# Shaping a nanobody against a Corynebacterium N-acetyltransferase

The surface that this nanobody covers on its target, an N-acetyltransferase from Corynebacterium, consists of a helical face and a neighbouring strand. It combines nonpolar and aromatic side chains with long, positively charged ones.

Target sequence: MTLVDKKNNDVSVSRNEAESRYEITYADAAKPAGFAEYLINDNDRIFYHTEIDDQFGGRGLASILVGEALKDTFPSGQVVVGLCPFVKGHVEKKGYDGAYRDGTKDDMAFIREMKR

Starting nanobody sequence: QVKLEESGGGLVQAGGSLRLSCAASGSINDNYFVGWFRQAPGKEREFVADIYLGFGITYYADSVKGRFTIYRDNYKNTVYLQMNSLKPEDTAVYYCNAQHISSTPGYWGQGTQVTVSS

Backbone model:
Amino acid sequence: MTLVDKKNNDVSVSRNEAESRYEITYADAAKPAGFAEYLINDNDRIFYHTEIDDQFGGRGLASILVGEALKDTFPSGQVVVGLCPFVKGHVEKKGYDGAYRDGTKDDMAFIREMKR
Amino acid sequence: QVKLEESGGGLVQAGGSLRLSCAASGSINDNYFVGWFRQAPGKEREFVADIYLGFGITYYADSVKGRFTIYRDNYKNTVYLQMNSLKPEDTAVYYCNAQHISSTPGYWGQGTQVTVSS
Repeated sequence: MTLVDKKNNDVSVSRNEAESRYEITYADAAKPAGFAEYLINDNDRIFYHTEIDDQFGGRGLASILVGEALKDTFPSGQVVVGLCPFVKGHVEKKGYDGAYRDGTKDDMAFIREMKR
Repeated sequence: QVKLEESGGGLVQAGGSLRLSCAASGSINDNYFVGWFRQAPGKEREFVADIYLGFGITYYADSVKGRFTIYRDNYKNTVYLQMNSLKPEDTAVYYCNAQHISSTPGYWGQGTQVTVSS
């Protein structure tokens, strides 16, 4: 089954390992419409920033993107860390069958150190 | 798109205090770390402290922990660095920096001189 936005346009979600992010892309588009960034610390997959291009707002893309990112993460056995409000909100509203915890001050410090 | 204006530097005796201000304008938002780096003559620019605007989380270099406090004004895009128990080793040009959480390059202020006499 293809994934569709609220307007029934086809999208796909992929993991870009080189950029450490999940990307949501419309069919035949050259660039992603949005992304969910993560970093790995030991067994934690820390989702720290989610962004949808403003021109595609209101189409449900963030929910699709995060939902697929969590489905992809589940088999790894890693703990999902919801530092990003979109991921935290998604888990609170829709649940997650894998290991999850809220982000902390220490997780933010790790992100800062790794982005330098 | 982000502009930073530092103020509050000056000359102070060892053991004294100063408060630096960094006023941010432009496209700054809650996804930024805002803080301070410093550079003494002939040395590399080094991290001092920053605050993540979205959650108010702060981080300090080991050399300033317990002496410096970074905080923001709740009603203005201004970040303050309270520097207490100043040492001659704190003498440097202090640069405000704003860096988006997902971006590598940041924005820099012009710097403000802090001089701590012994």

Every structure and binding outcome here is computed, and none is measured. Residues are numbered sequentially along each chain, without an antibody numbering scheme.

At the start, the binder's CDR1 and CDR2 loops lie against the target's helix around Met108 and Arg112, while CDR3 reaches Tyr48 and His49 on the strand. Each design adds one mutation to the best design so far.

## Design 1: Asparagine in place of His100

Per the model, asparagine in place of His100 probably impairs recognition of the target severely. In the binder's CDR3, histidine rests against the target's His49. The variant has no reliable docked structure, so the cause is uncertain, but asparagine may be a poor substitute for the ring's flat surface.

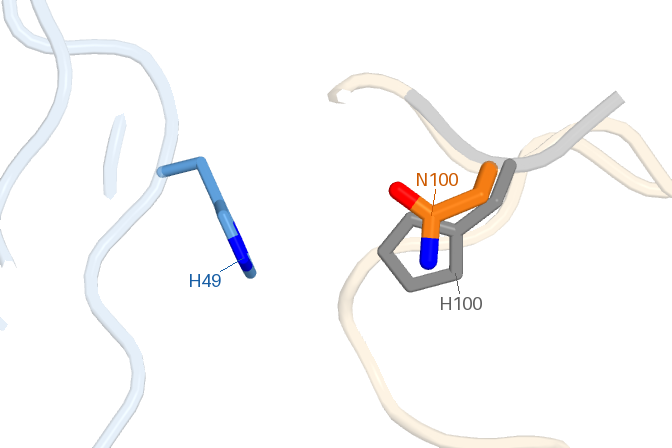
Asparagine (orange) in place of His100 (gray), with the target's His49 (blue). These views use one predicted model apiece and draw its polar contacts as dashes; the text follows the consensus of the predictions, so the two can differ.

## Design 2: Phenylalanine in place of Ile101

Phenylalanine in place of Ile101, in the binder's CDR3, greatly weakens predicted binding. Isoleucine nestles among the target's Tyr48, His49, Met108 and Ile111, spanning strand and helix. The variant cannot be placed with confidence. Phenylalanine is also hydrophobic, so its bulk or shape is the likelier problem.

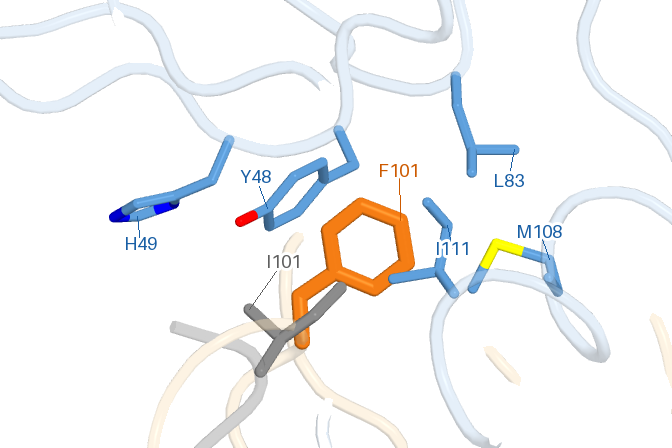
Phenylalanine in place of Ile101, with the target's Tyr48, His49, Leu83, Met108 and Ile111.

## Design 3: Aspartate in place of Ser102

The bottom line on aspartate in place of Ser102 is much poorer predicted binding. This CDR3 serine touches the target's His49, and the variant finds no convincing binding position. The target's Glu37 and Glu51 lie nearby and may repel an added negative charge.

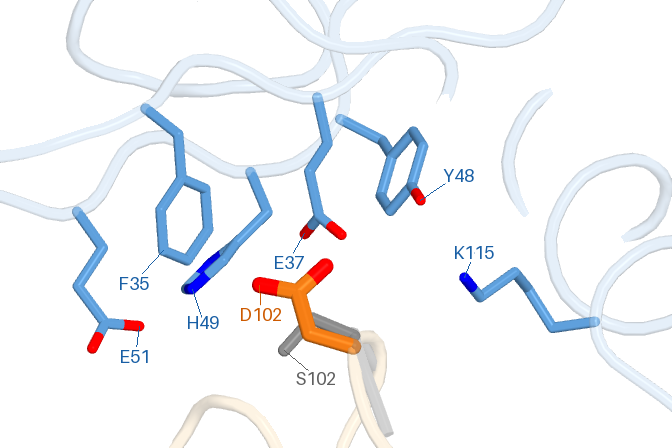
Aspartate in place of Ser102, overlaid on the earlier pose, with the target's Phe35, Glu37, Tyr48, His49, Glu51 and Lys115.

## Design 4: Tyrosine in place of Phe33

In summary, tyrosine in place of Phe33 is a large predicted setback. The CDR1 phenylalanine lies against the target's Met108 and Arg112. Tyrosine adds only a hydroxyl, yet the modelled complex becomes unreliable. That polar group may lack room or a hydrogen-bonding partner.

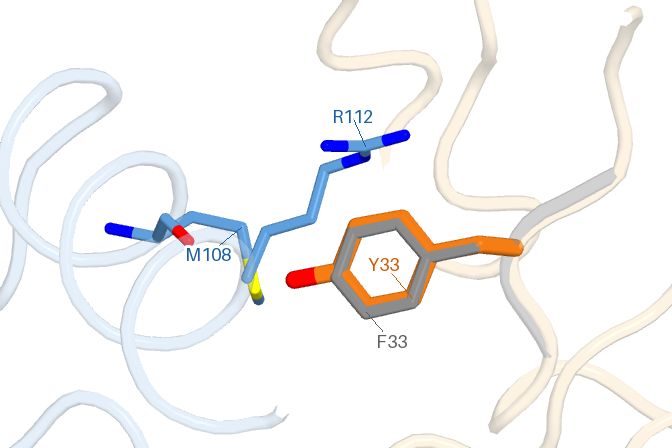
Tyrosine in place of Phe33, overlaid on the earlier pose, with the target's Met108 and Arg112.

## Design 5: Tryptophan in place of Tyr59

For tryptophan in place of Tyr59, predicted binding is stronger. In CDR2, tyrosine contacts the target's Ala109 and Arg112, whereas tryptophan covers Lys105, Met108 and Ala109. The broader ring system probably buries more of the helix's nonpolar surface. This mutation is carried forward.

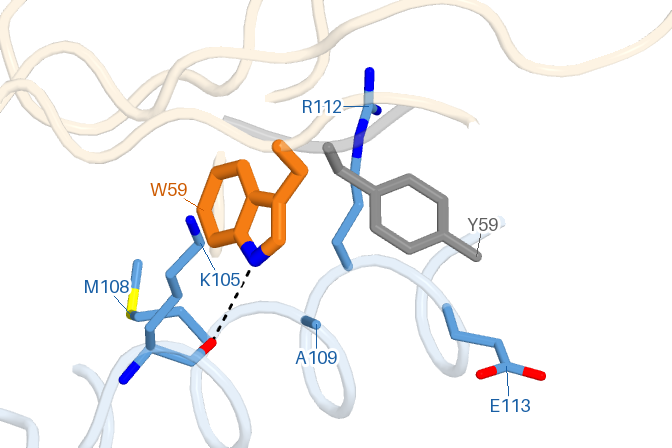
Tryptophan in place of Tyr59, with the target's Lys105, Met108, Ala109, Arg112 and Glu113.

## Design 6: Histidine in place of Tyr52

According to the prediction, the variant with histidine in place of Tyr52 binds less well than the best design so far. Both CDR2 side chains touch the target's Met108, so the contacts alone do not explain the loss. A smaller, more polar ring may suit methionine less well.

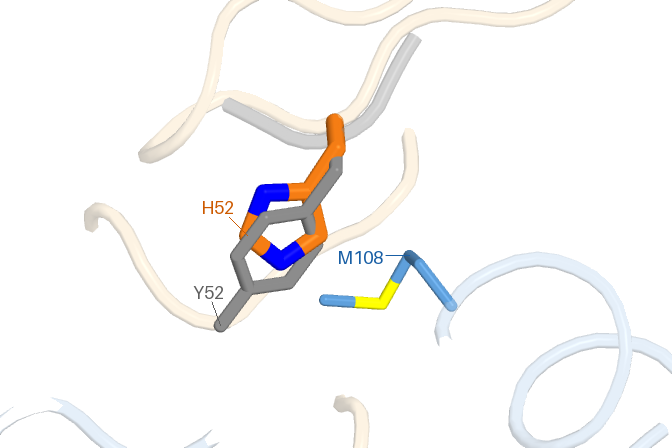
Histidine in place of Tyr52, with the target's Met108.

## Design 7: Threonine in place of Gly35

Per the model, threonine in place of Gly35 probably impairs recognition sharply. The CDR1 glycine only grazes the target's Arg112, while threonine forms a hydrogen bond to it. The binder's Phe55 gains contact with the target's Leu83, but framework residue Phe37 loses contact with Arg116. The added bulk may shift the interface at a cost that the hydrogen bond cannot repay.

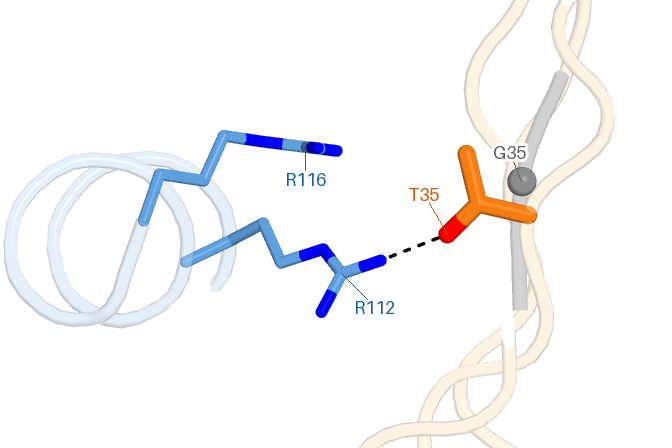
Threonine in place of Gly35, with the target's Arg112 and Arg116.

## Design 8: Leucine in place of Ile57

Leucine in place of Ile57, in the binder's CDR2, strengthens predicted binding. In the best design so far, isoleucine touches the target's Lys105; leucine keeps that contact and also reaches Met108. The two are isomers, so the gain probably comes from shape, with leucine branching farther from the backbone. It is retained alongside Trp59.

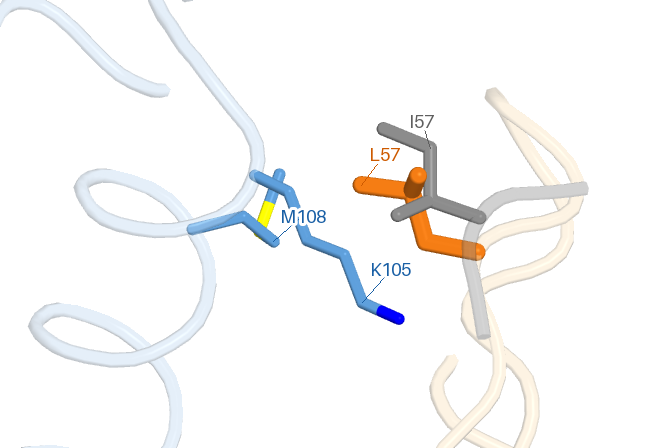
Leucine in place of Ile57, with the target's Lys105 and Met108.

## Design 9: Aspartate in place of Asn97

The bottom line on aspartate in place of Asn97 is improved predicted binding. This CDR3 position trades a hydrogen bond to the target's Arg116 for a salt bridge with Arg112. The binder's Ile101 also gains a backbone hydrogen bond to the target's Lys115, though it loses contact with Ile111. A negative charge plausibly complements this basic end of the helix. Asp97 joins Leu57 and Trp59 in the best design so far.

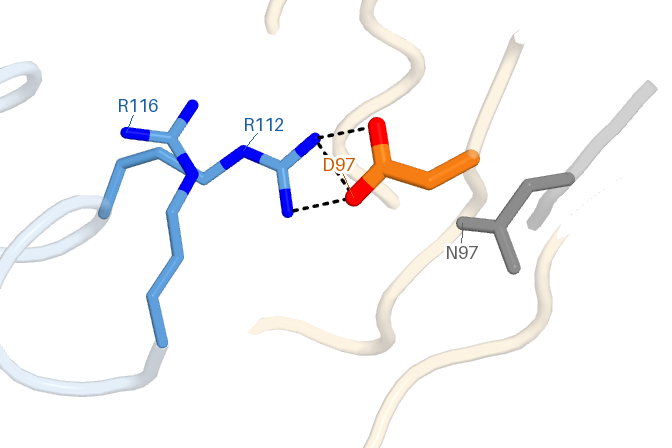
Aspartate in place of Asn97, with the target's Arg112 and Arg116.

## Design 10: Leucine in place of Gln99

In summary, leucine in place of Gln99 is a major predicted setback. The CDR3 glutamine hydrogen-bonds to the target's Arg112 and to the backbone of Lys115, against which it also rests. Leucine touches both residues but cannot make these bonds.

The binder's Asp97 gains a salt bridge with the target's Arg116, but Asp50 loses its own, and the Ile101 backbone bond to Lys115 disappears. Glutamine's amide thus appears to organize a wider polar network.

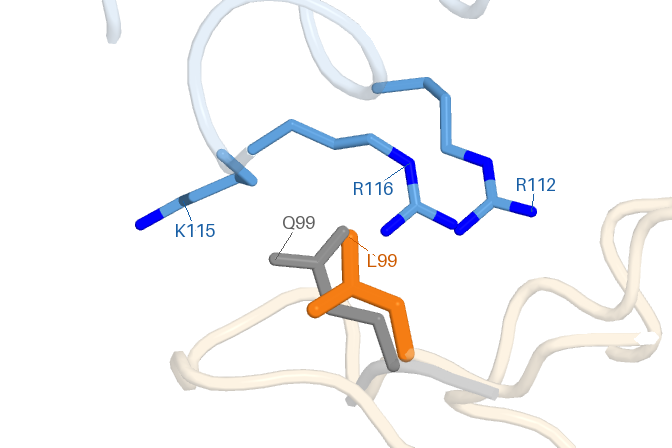
Leucine in place of Gln99, with the target's Arg112, Lys115 and Arg116.

## Design 11: Alanine in place of Ile101

For alanine in place of Ile101, predicted binding is far weaker. Isoleucine now contacts the target's Tyr48, His49 and Met108, and its backbone bonds to Lys115. The variant yields no trustworthy complex. A lone methyl group probably leaves empty much of the space that isoleucine fills.

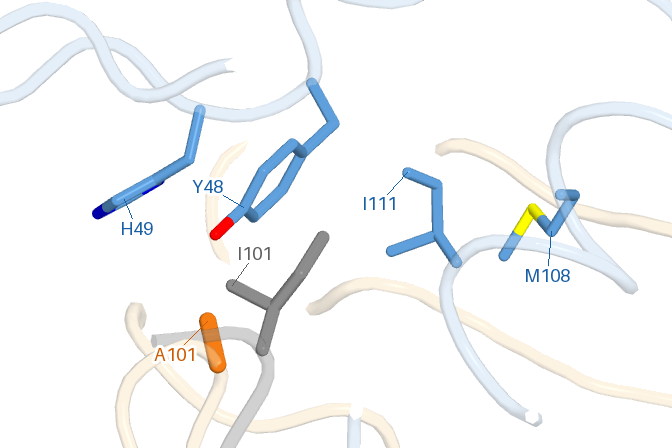
Alanine in place of Ile101, with the target's Tyr48, His49, Met108 and Ile111.

## Design 12: Histidine in place of Ser102

According to the prediction, the variant with histidine in place of Ser102 binds worse than the best design so far. Serine by now forms a hydrogen bond to the target's Glu37. Histidine preserves it and adds contact with Phe35 and His49, while the binder's Phe55 reaches the target's Leu83.

However, the binder's Ile101 parts from the target's His49 and Met108, and Leu57 from Lys105. The larger side chain seems to win local contacts by displacing more useful ones.

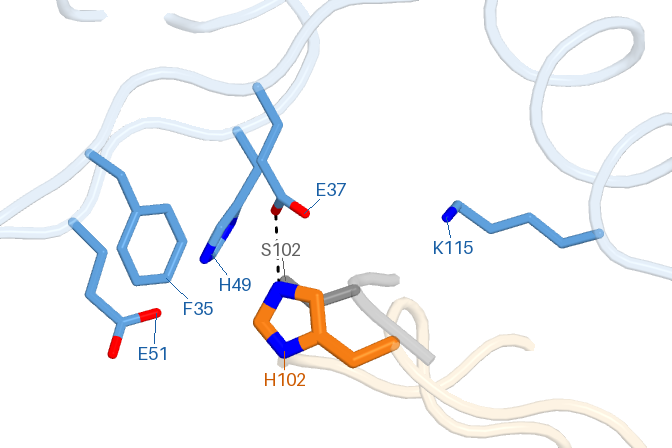
Histidine in place of Ser102, with the target's Phe35, Glu37, His49, Glu51 and Lys115.

## Design 13: Methionine in place of Tyr52

Per the model, methionine in place of Tyr52 probably impairs recognition. Contact with the target's Met108 persists, as it does with histidine, and again leaves the decline unexplained. Together, the variants suggest that neither a small ring nor a flexible nonpolar chain matches tyrosine's broad aromatic face.

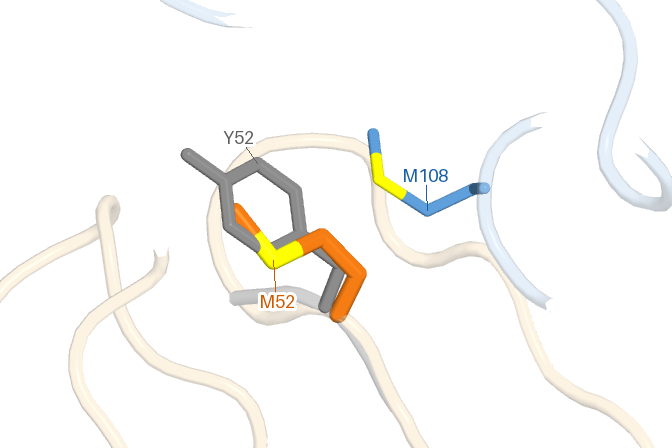
Methionine in place of Tyr52, with the target's Met108.

## Design 14: Threonine in place of Ile101

Threonine in place of Ile101, in the binder's CDR3, markedly weakens predicted binding. No dependable structure emerges to compare with isoleucine's fit against the target's Tyr48, His49 and Met108. Threonine branches like isoleucine but is shorter and polar. With phenylalanine and alanine, it suggests that this site selects for size, shape and hydrophobicity together.

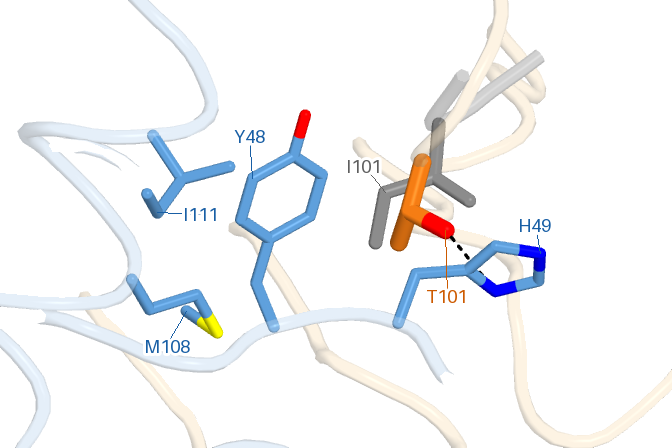
Threonine in place of Ile101, with the target's Tyr48, His49, Met108 and Ile111.

## Design 15: Alanine in place of Ser102

The bottom line on alanine in place of Ser102 is poorer predicted binding. Removing the hydroxyl removes the hydrogen bond to the target's Glu37, and alanine only brushes Glu37, His49 and Lys115. The binder's Ile101 also loses its backbone bond to Lys115. Taken with aspartate and histidine, this points to a preference for a small, neutral hydrogen-bond donor.

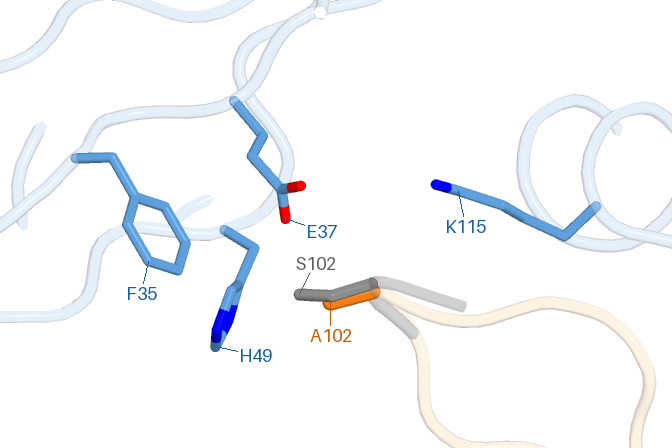
Alanine in place of Ser102, with the target's Phe35, Glu37, His49 and Lys115.

## Design 16: Valine in place of Gly35

In summary, valine in place of Gly35 is a severe predicted setback. Glycine scarcely meets the target's Arg112, and with valine the binder's placement becomes uncertain. Since polar threonine and nonpolar valine both fare badly, their shared branched bulk is the likely cause.

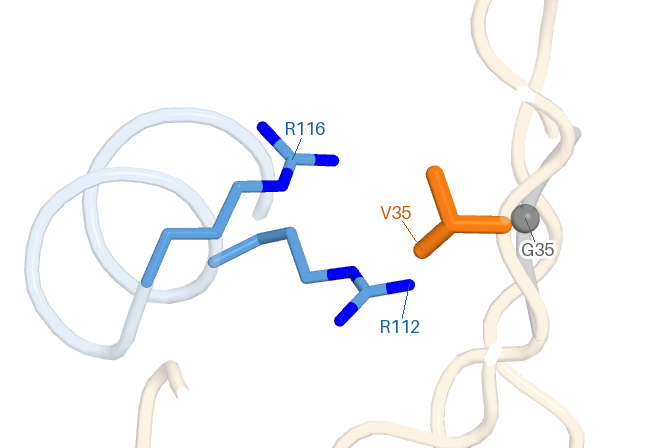
Valine in place of Gly35, overlaid on the earlier pose, with the target's Arg112 and Arg116.

## What this target wants from a binder

The best design overall is Design 9, which carries Leu57, Trp59 and Asp97. It is predicted to bind far better than the starting nanobody, and its interface is modelled with confidence.

Final nanobody sequence: QVKLEESGGGLVQAGGSLRLSCAASGSINDNYFVGWFRQAPGKEREFVADIYLGFGLTWYADSVKGRFTIYRDNYKNTVYLQMNSLKPEDTAVYYCDAQHISSTPGYWGQGTQVTVSS

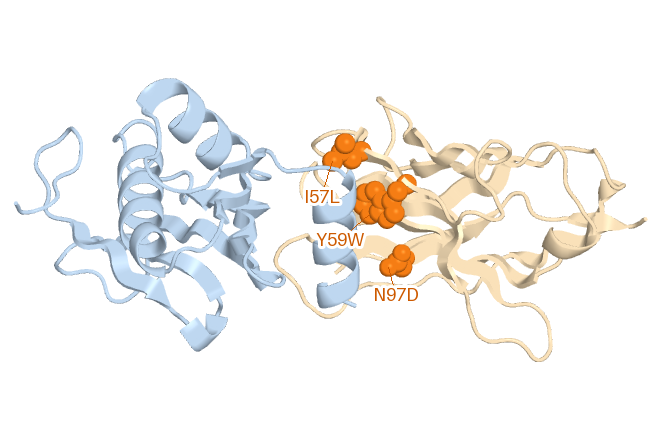
The final complex, with the target pale blue, the binder pale orange and side chains that differ from the start as orange spheres.

The predictions favor broad hydrophobic cover around the target's Met108, supplied by the binder's Phe33, Tyr52, Phe55, Leu57 and Trp59. Between helix and strand, they favor the medium-sized aliphatic side chain of Ile101.

At the basic end of the helix, they favor acidic and polar partners. The binder's Asp50 pairs with the target's Arg112 and Arg116, Asp97 pairs with Arg112, and Gln99 hydrogen-bonds to Arg112 and the Lys115 backbone. Along the strand, they favor keeping the binder's His100, and the small hydroxyl of Ser102 facing the target's Glu37.

The predictions disfavor branched side chains at binder position 35, an added hydroxyl at 33, histidine or methionine at 52, and a nonpolar replacement at 99. They also disfavor larger or smaller residues at 101, and negative charge, bulk or loss of the hydroxyl at 102. A new contact appears to help only when the surrounding interface can accommodate it.